Design review: a nanobody against an actinomycete thioesterase

The target is a thioesterase from Actinomycetes, possibly one domain of a longer protein, and the binder is a nanobody numbered sequentially along the chain shown.

Target sequence: MTHRDAFNAALAHLVPQAHRMGVRAVELEPGRIACRVPLDGNGNHIGTMYAGVLFTVAEVLGGGICLPSFDLTRYYPVVRSVRIDFTKPARTDVVAEAALDGIEAIRTEVQAHGRADFTLNATLRDTTGIVVASTEGAYQLRAR

Starting nanobody, the first baseline: EVQLVESGGGLVQAGGSLRLSCVASGITVGRSFLAWYRQPPGNERDWVATIFLDLIFYADSVKGRFTVSRDNAKNTLYLQMNSLEPEDTATYYCWDAFNDIWGQGTLVTVSS

Modelled complex:
Amino acid sequence: MTHRDAFNAALAHLVPQAHRMGVRAVELEPGRIACRVPLDGNGNHIGTMYAGVLFTVAEVLGGGICLPSFDLTRYYPVVRSVRIDFTKPARTDVVAEAALDGIEAIRTEVQAHGRADFTLNATLRDTTGIVVASTEGAYQLRAR
Amino acid sequence: EVQLVESGGGLVQAGGSLRLSCVASGITVGRSFLAWYRQPPGNERDWVATIFLDLIFYADSVKGRFTVSRDNAKNTLYLQMNSLEPEDTATYYCWDAFNDIWGQGTLVTVSS
């Protein structure tokens, strides 16, 4: 079972509201994550995606990217803050993606000090490839 | 340096088929957010299709007639265009959304 398949299988239990929105990972590898969310069922009365759905598909990236990147039997992630900027209307399904550099440095820091801060920035694109939103996320990995 | 080079355009009769290619360098097409756009004469550039990982999206006007695909070994993006209509006449571009890089375009002319 791939990390992507494991995340998608568990999403209904881990984040039930994201699951109901139709959030699904399309890539999940060490240091890399992409998720999609459909417009259908998530729009407002004018046909754009509800801002809370955009936040949700971006926010789940932080927990999700930790699954293949760190040993979650020993560590757990905590979200500290997430800033989202809405730059264009989302009138289609949306893909959110993020990359995390420096995994070994984060792992070394949490081993040495019981916690490590990291930043995860996401880009949200509509199906035509246009950026509709972006996030800056601050996270901390902690020893159990 | 990222470069995208389209080819395969030409003159085709209505109802015909054509396959466009976009050869990439400086990126890996299998991991890139890639799209086909087209610019009809005297008009703005319109979105045609997108491929990212195993996600594929089409504009309504081409759905069922056009198919996007890629060949990772050749690092090439394809657009198979079937049942062509005069309204499909345009310059076709491939675009790498991650790097915001466009190809030079290839002209498709569909005659009645």

Every structure and outcome below was computed by a structure prediction model, and none has been tested in the laboratory.

1. The first mutant carried F33W, a substitution in CDR1 of the nanobody. Its predicted binding was about the same as the baseline's, so Phe33 was kept. Phe33 lay against the target's Val95, Arg125 and Gly129, and Trp33 covered the same three residues. A likely reason for the small effect is that one large aromatic ring replaced another.

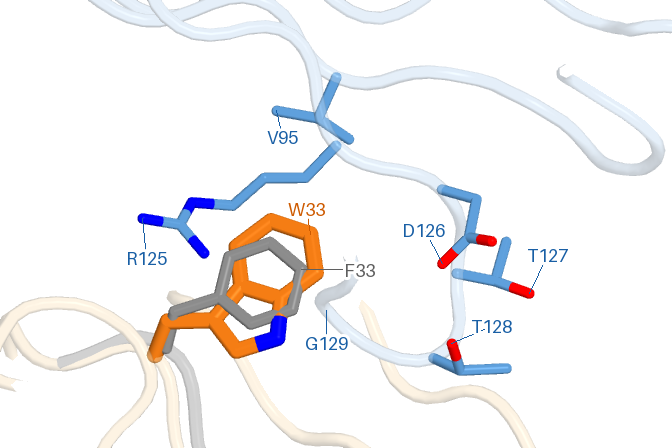
Close-up of F33W, with the old side chain in gray, the new one in orange and target residues, including Val95, Arg125 and Gly129, in blue. These views use one predicted model apiece and draw its polar contacts as dashes; the text counts only contacts that most of the models share.

2. The next mutant tested A97L in CDR3. This substitution was predicted to weaken binding greatly, and the baseline kept Ala97. In the baseline, the backbone of Ala97 hydrogen-bonded to the target's Arg125. The model gave no reliable placement for Leu97, so its contacts cannot be read. Leucine is much bulkier than alanine, and it may not have fitted in this spot.

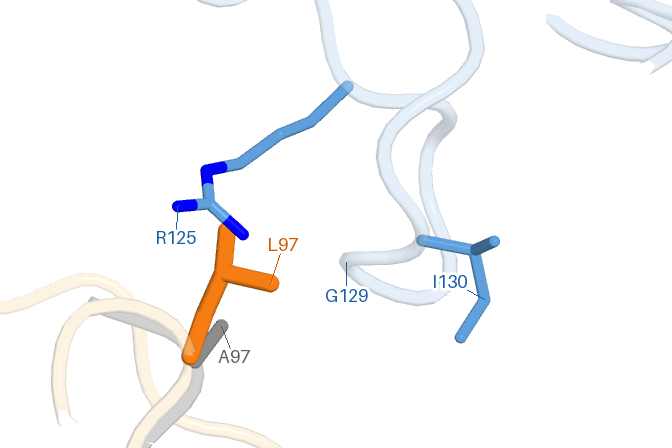
Close-up of A97L, with the variant laid onto the earlier design's pose near target residues Arg125, Gly129 and Ile130.

3. L53M exchanged one hydrophobic side chain for another in CDR2. Predicted affinity was far higher, and the mutant became the new baseline. Leu53 had rested on the target's Val26 and Glu27, whereas Met53 touched only Glu27. The listed contacts therefore shrank while the prediction improved, and they do not explain the gain.

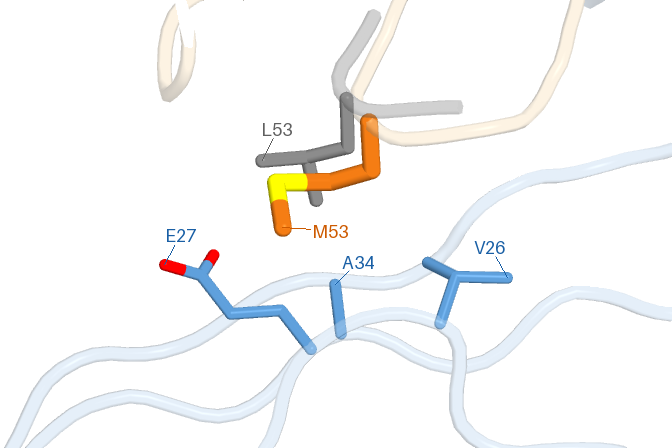
Close-up of L53M beside target residues Val26, Glu27 and Ala34.

4. Also in CDR2, F52W enlarged an aromatic side chain. Predicted binding was far weaker than the baseline's, and Phe52 stayed. Phe52 sat among Val26, Ala34 and Val95, small hydrophobic residues on the target's strands. No trustworthy pose emerged for Trp52, so the loss cannot be traced to particular contacts. The larger ring system may have been too big for the space that phenylalanine filled.

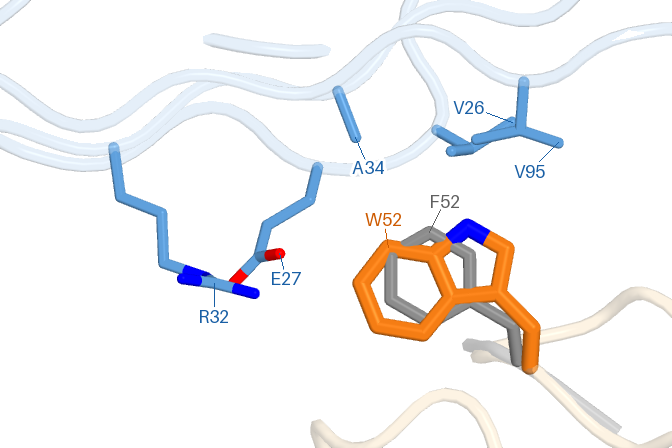
Close-up of F52W near target residues Val26, Ala34 and Val95.

5. F57M replaced an aromatic ring with a flexible, unbranched side chain near the end of CDR2. The model predicted much lower affinity, and the baseline was unchanged. Phe57 had packed against Thr127 in a loop of the target. The pose of the Met57 mutant was too uncertain to show what took the place of that contact. One plausible reason for the loss is that the site favors an aromatic ring.

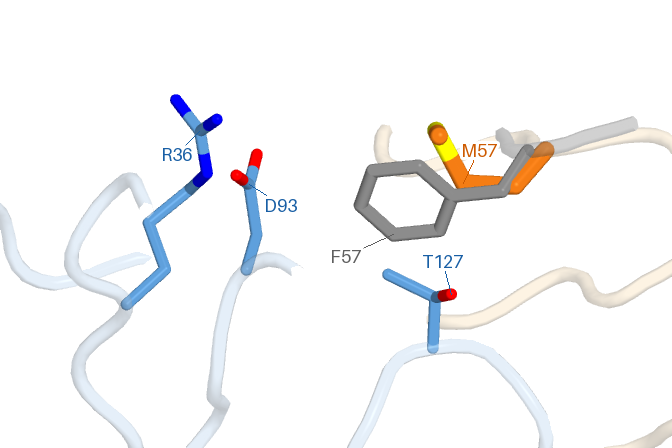
Close-up of F57M near target residues Arg36, Asp93 and Thr127.

6. With D54F, an acidic CDR2 residue became a large hydrophobic one. This mutant was predicted to bind far more weakly, so Asp54 remained in the baseline. Asp54 formed a salt bridge with Arg4 on a helix of the target. Phe54 still lay against Arg4 and also reached Val26, but it could not pair with the arginine's positive charge. Losing that charge pair probably outweighed the added hydrophobic contact.

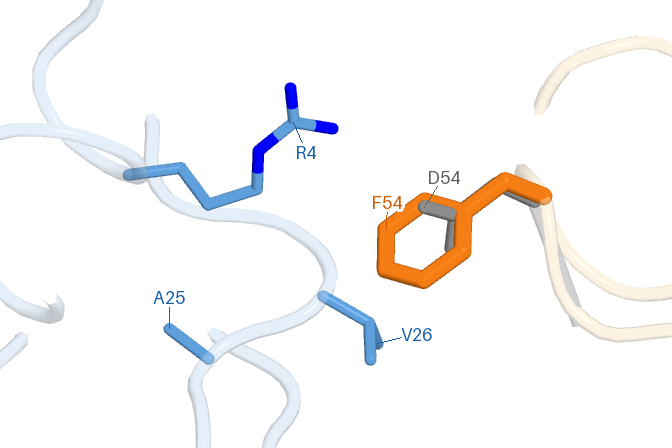
Close-up of D54F near target residues Arg4, Ala25 and Val26.

7. T50A trimmed a small polar side chain in CDR2. Predicted affinity fell sharply, and the baseline kept its threonine. The side chain of Thr50 hydrogen-bonded to the backbone of the target's Thr127. Alanine has no hydroxyl group and cannot make that bond, which probably accounts for at least part of the loss. The mutant's own pose was not reliable enough to show more.

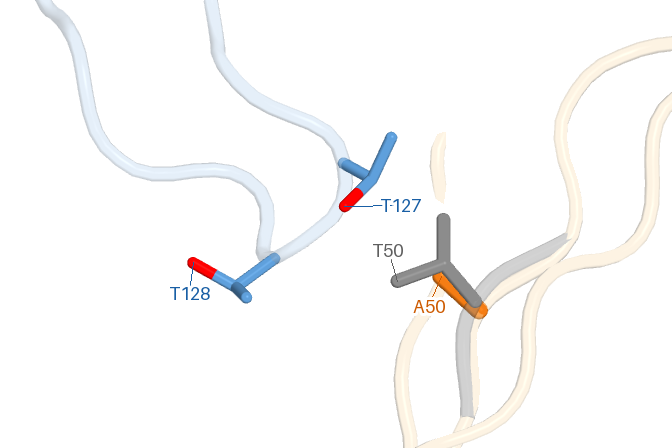
Close-up of T50A, with the variant laid onto the earlier design's pose near target residues Thr127 and Thr128.

8. F98R put a positive charge in CDR3 where there had been an aromatic ring. The substitution was predicted to strengthen binding, and the mutant became the baseline. Phe98 had packed on the target's Glu97 and Arg125. Arg98 still packed on Glu97 and also formed a salt bridge with it, despite lying close to two like charges, Arg32 and Arg125. Nearby, Ala97 gave up its backbone hydrogen bond to Arg125 and packed on Gly129, while the nanobody's Trp95 gained contact with Ile130. The new charge pair with Glu97 is a reasonable explanation for the gain.

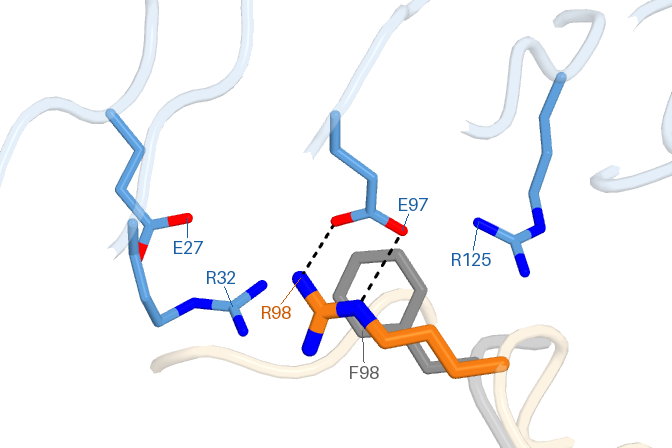
Close-up of F98R among target residues Glu27, Arg32, Glu97 and Arg125.

9. D54E returned to CDR2 and lengthened the acidic side chain without changing its charge. Predicted binding was essentially level with the baseline, which kept Asp54. Like Asp54, Glu54 formed a salt bridge with the target's Arg4. The only other listed change was that Trp95 lost its contact with Ile130. Keeping the negative charge probably mattered more here than the length of the side chain.

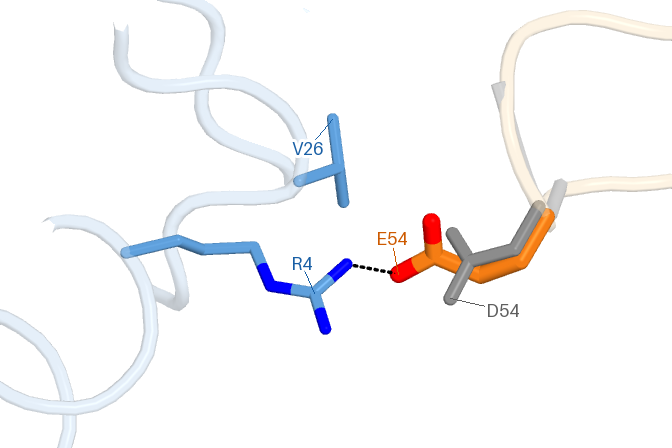
Close-up of D54E near target residues Arg4 and Val26.

10. R98Y replaced the CDR3 arginine with a neutral aromatic residue. Predicted binding became far weaker, and Arg98 was retained. Tyr98 hydrogen-bonded to Glu97 and packed on both Glu97 and Arg125, but the salt bridge was gone. The contact between Ala97 and Gly129 also disappeared. A neutral hydrogen bond may have been a poor substitute for the opposite charges of Arg98 and Glu97.

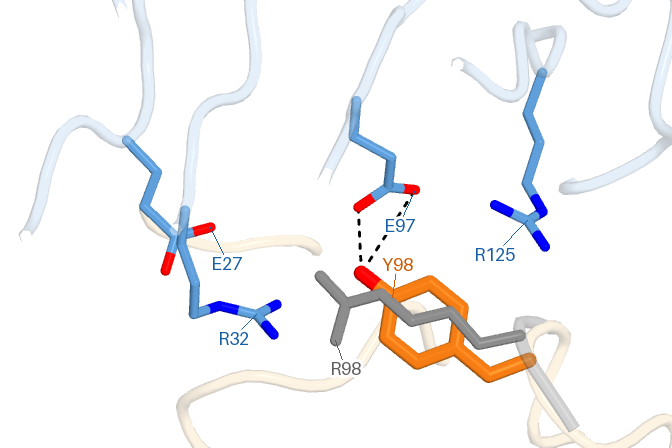
Close-up of R98Y among target residues Glu27, Arg32, Glu97 and Arg125.

11. F33I placed a branched aliphatic side chain in CDR1. Predicted affinity was much lower, and the baseline stayed as it was. Phe33 had touched Val95, Arg125 and Gly129, but Ile33 kept only Arg125. Elsewhere, Phe52 lost its contact with Val26, and Arg98 was no longer close to Arg32. The smaller, non-aromatic side chain probably covered too little of the target.

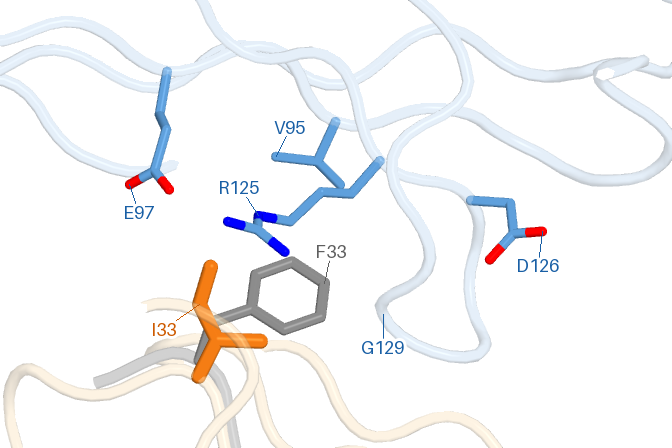
Close-up of F33I near target residues Val95, Arg125 and Gly129.

12. F57L put an aliphatic side chain at the end of CDR2. It was predicted to weaken binding greatly, leaving Phe57 in the baseline. Phe57 now packed on Arg36 as well as Thr127, and Leu57 held only Thr127. The nanobody's Arg31 also lost a salt bridge with Glu27, and Trp47 lost its contact with Thr127. As with Met57, the missing aromatic ring is a likely cause.

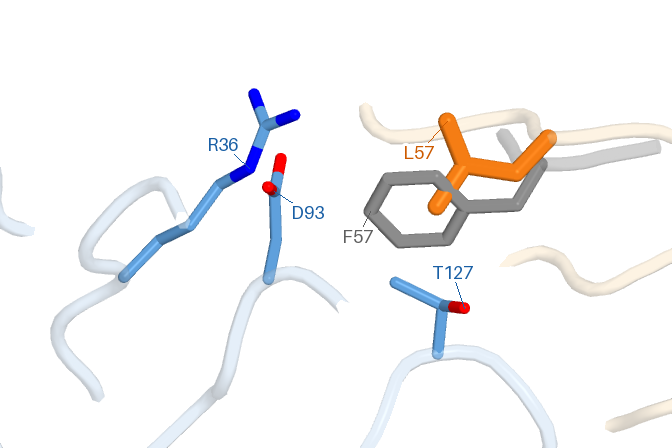
Close-up of F57L near target residues Arg36, Asp93 and Thr127.

13. A97L was tried again in CDR3, this time beside Arg98. Once more predicted binding was far weaker, and the baseline kept Ala97. Leu97 touched Arg125 as well as Gly129, and Phe52 gained contact with Glu27. Against that, Phe33 lost Gly129 and Trp95 lost Ile130, while Arg98 moved out of reach of Arg125. The extra bulk may have disturbed its neighbors more than its own added contact helped.

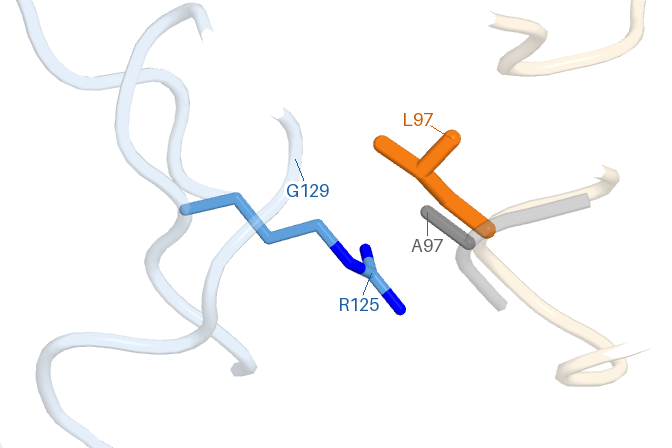
Close-up of A97L near target residues Arg125 and Gly129.

14. F57Y kept the ring in CDR2 and added a hydroxyl group. Predicted binding was stronger, and this mutant became the baseline. Tyr57 stayed on Thr127 but exchanged Arg36 for Asp93. Trp95 lost its contact with Ile130, and Arg31 was no longer close to the like-charged Arg32. A polar hydroxyl may suit the surroundings of Asp93 and Thr127 better than a purely hydrophobic ring, though no hydrogen bond was listed.

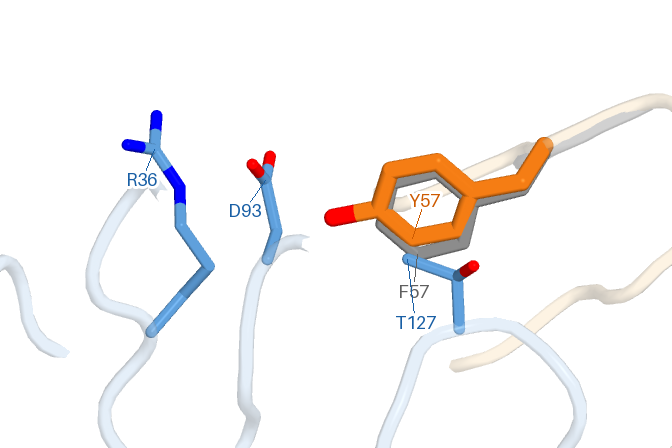
Close-up of F57Y near target residues Arg36, Asp93 and Thr127.

15. F33L tested another aliphatic side chain in CDR1. The model predicted weaker binding, so Phe33 stayed. Leu33 made only slight contact with Glu97, Arg125 and Gly129, and it lost Val95. Arg98 was also no longer close to Arg125. Leucine lacks the broad, flat ring of phenylalanine, which probably left this patch poorly covered.

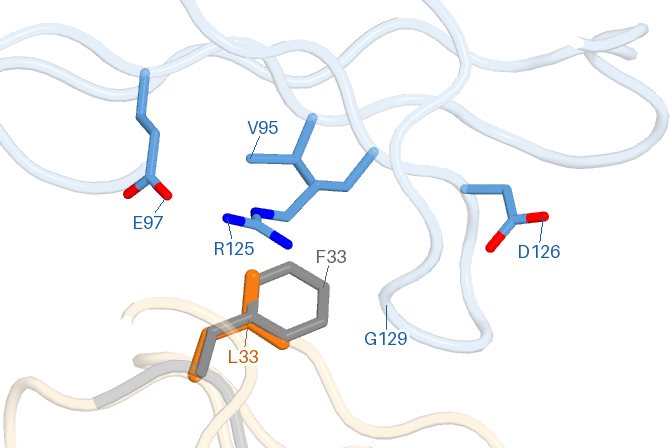
Close-up of F33L near target residues Val95, Glu97, Arg125 and Gly129.

The best design overall was the mutant from the fourteenth paragraph, which carries L53M/F98R/F57Y relative to the starting nanobody. Its predicted binding was far stronger than the start's, and its predicted interface was confident.

Final nanobody: EVQLVESGGGLVQAGGSLRLSCVASGITVGRSFLAWYRQPPGNERDWVATIFMDLIYYADSVKGRFTVSRDNAKNTLYLQMNSLEPEDTATYYCWDARNDIWGQGTLVTVSS

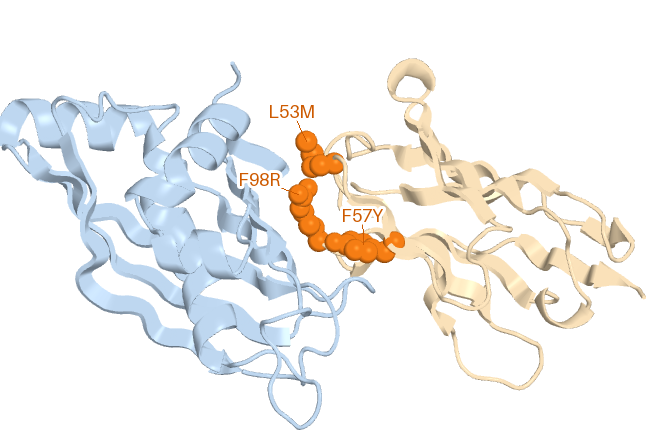
The whole final complex, with the target in pale blue, the nanobody in pale orange and the side chains that differ from the start shown as orange spheres.

What this target wants from a binder, as far as the predictions go, is a mix of aromatic cover and well-placed charge. At position 33 they favor a large aromatic side chain over Val95, Arg125 and Gly129: tryptophan matched phenylalanine, while isoleucine and leucine fell short. Position 57 also favors an aromatic ring, with tyrosine ahead of phenylalanine and both ahead of methionine and leucine. Position 52 favors phenylalanine and did not tolerate tryptophan.

Charge matters at two places. Position 54 favors an acid, either aspartate or glutamate, to pair with Arg4. Position 98 favors arginine, which pairs with Glu97, over phenylalanine or tyrosine. Thr50 is worth keeping for its hydrogen bond to the backbone of Thr127, and position 97 favors alanine, since leucine failed in two different baselines. Methionine is preferred to leucine at position 53, for reasons the contacts do not reveal. Arg31, Tyr37, Trp47, Leu55 and Trp95 also touch the target in the final model, but they were never varied, so their importance remains open.

The predictions advise against aliphatic replacements for the rings at 33 and 57, loss of the charges at 54 and 98, and added bulk at 52 or 97.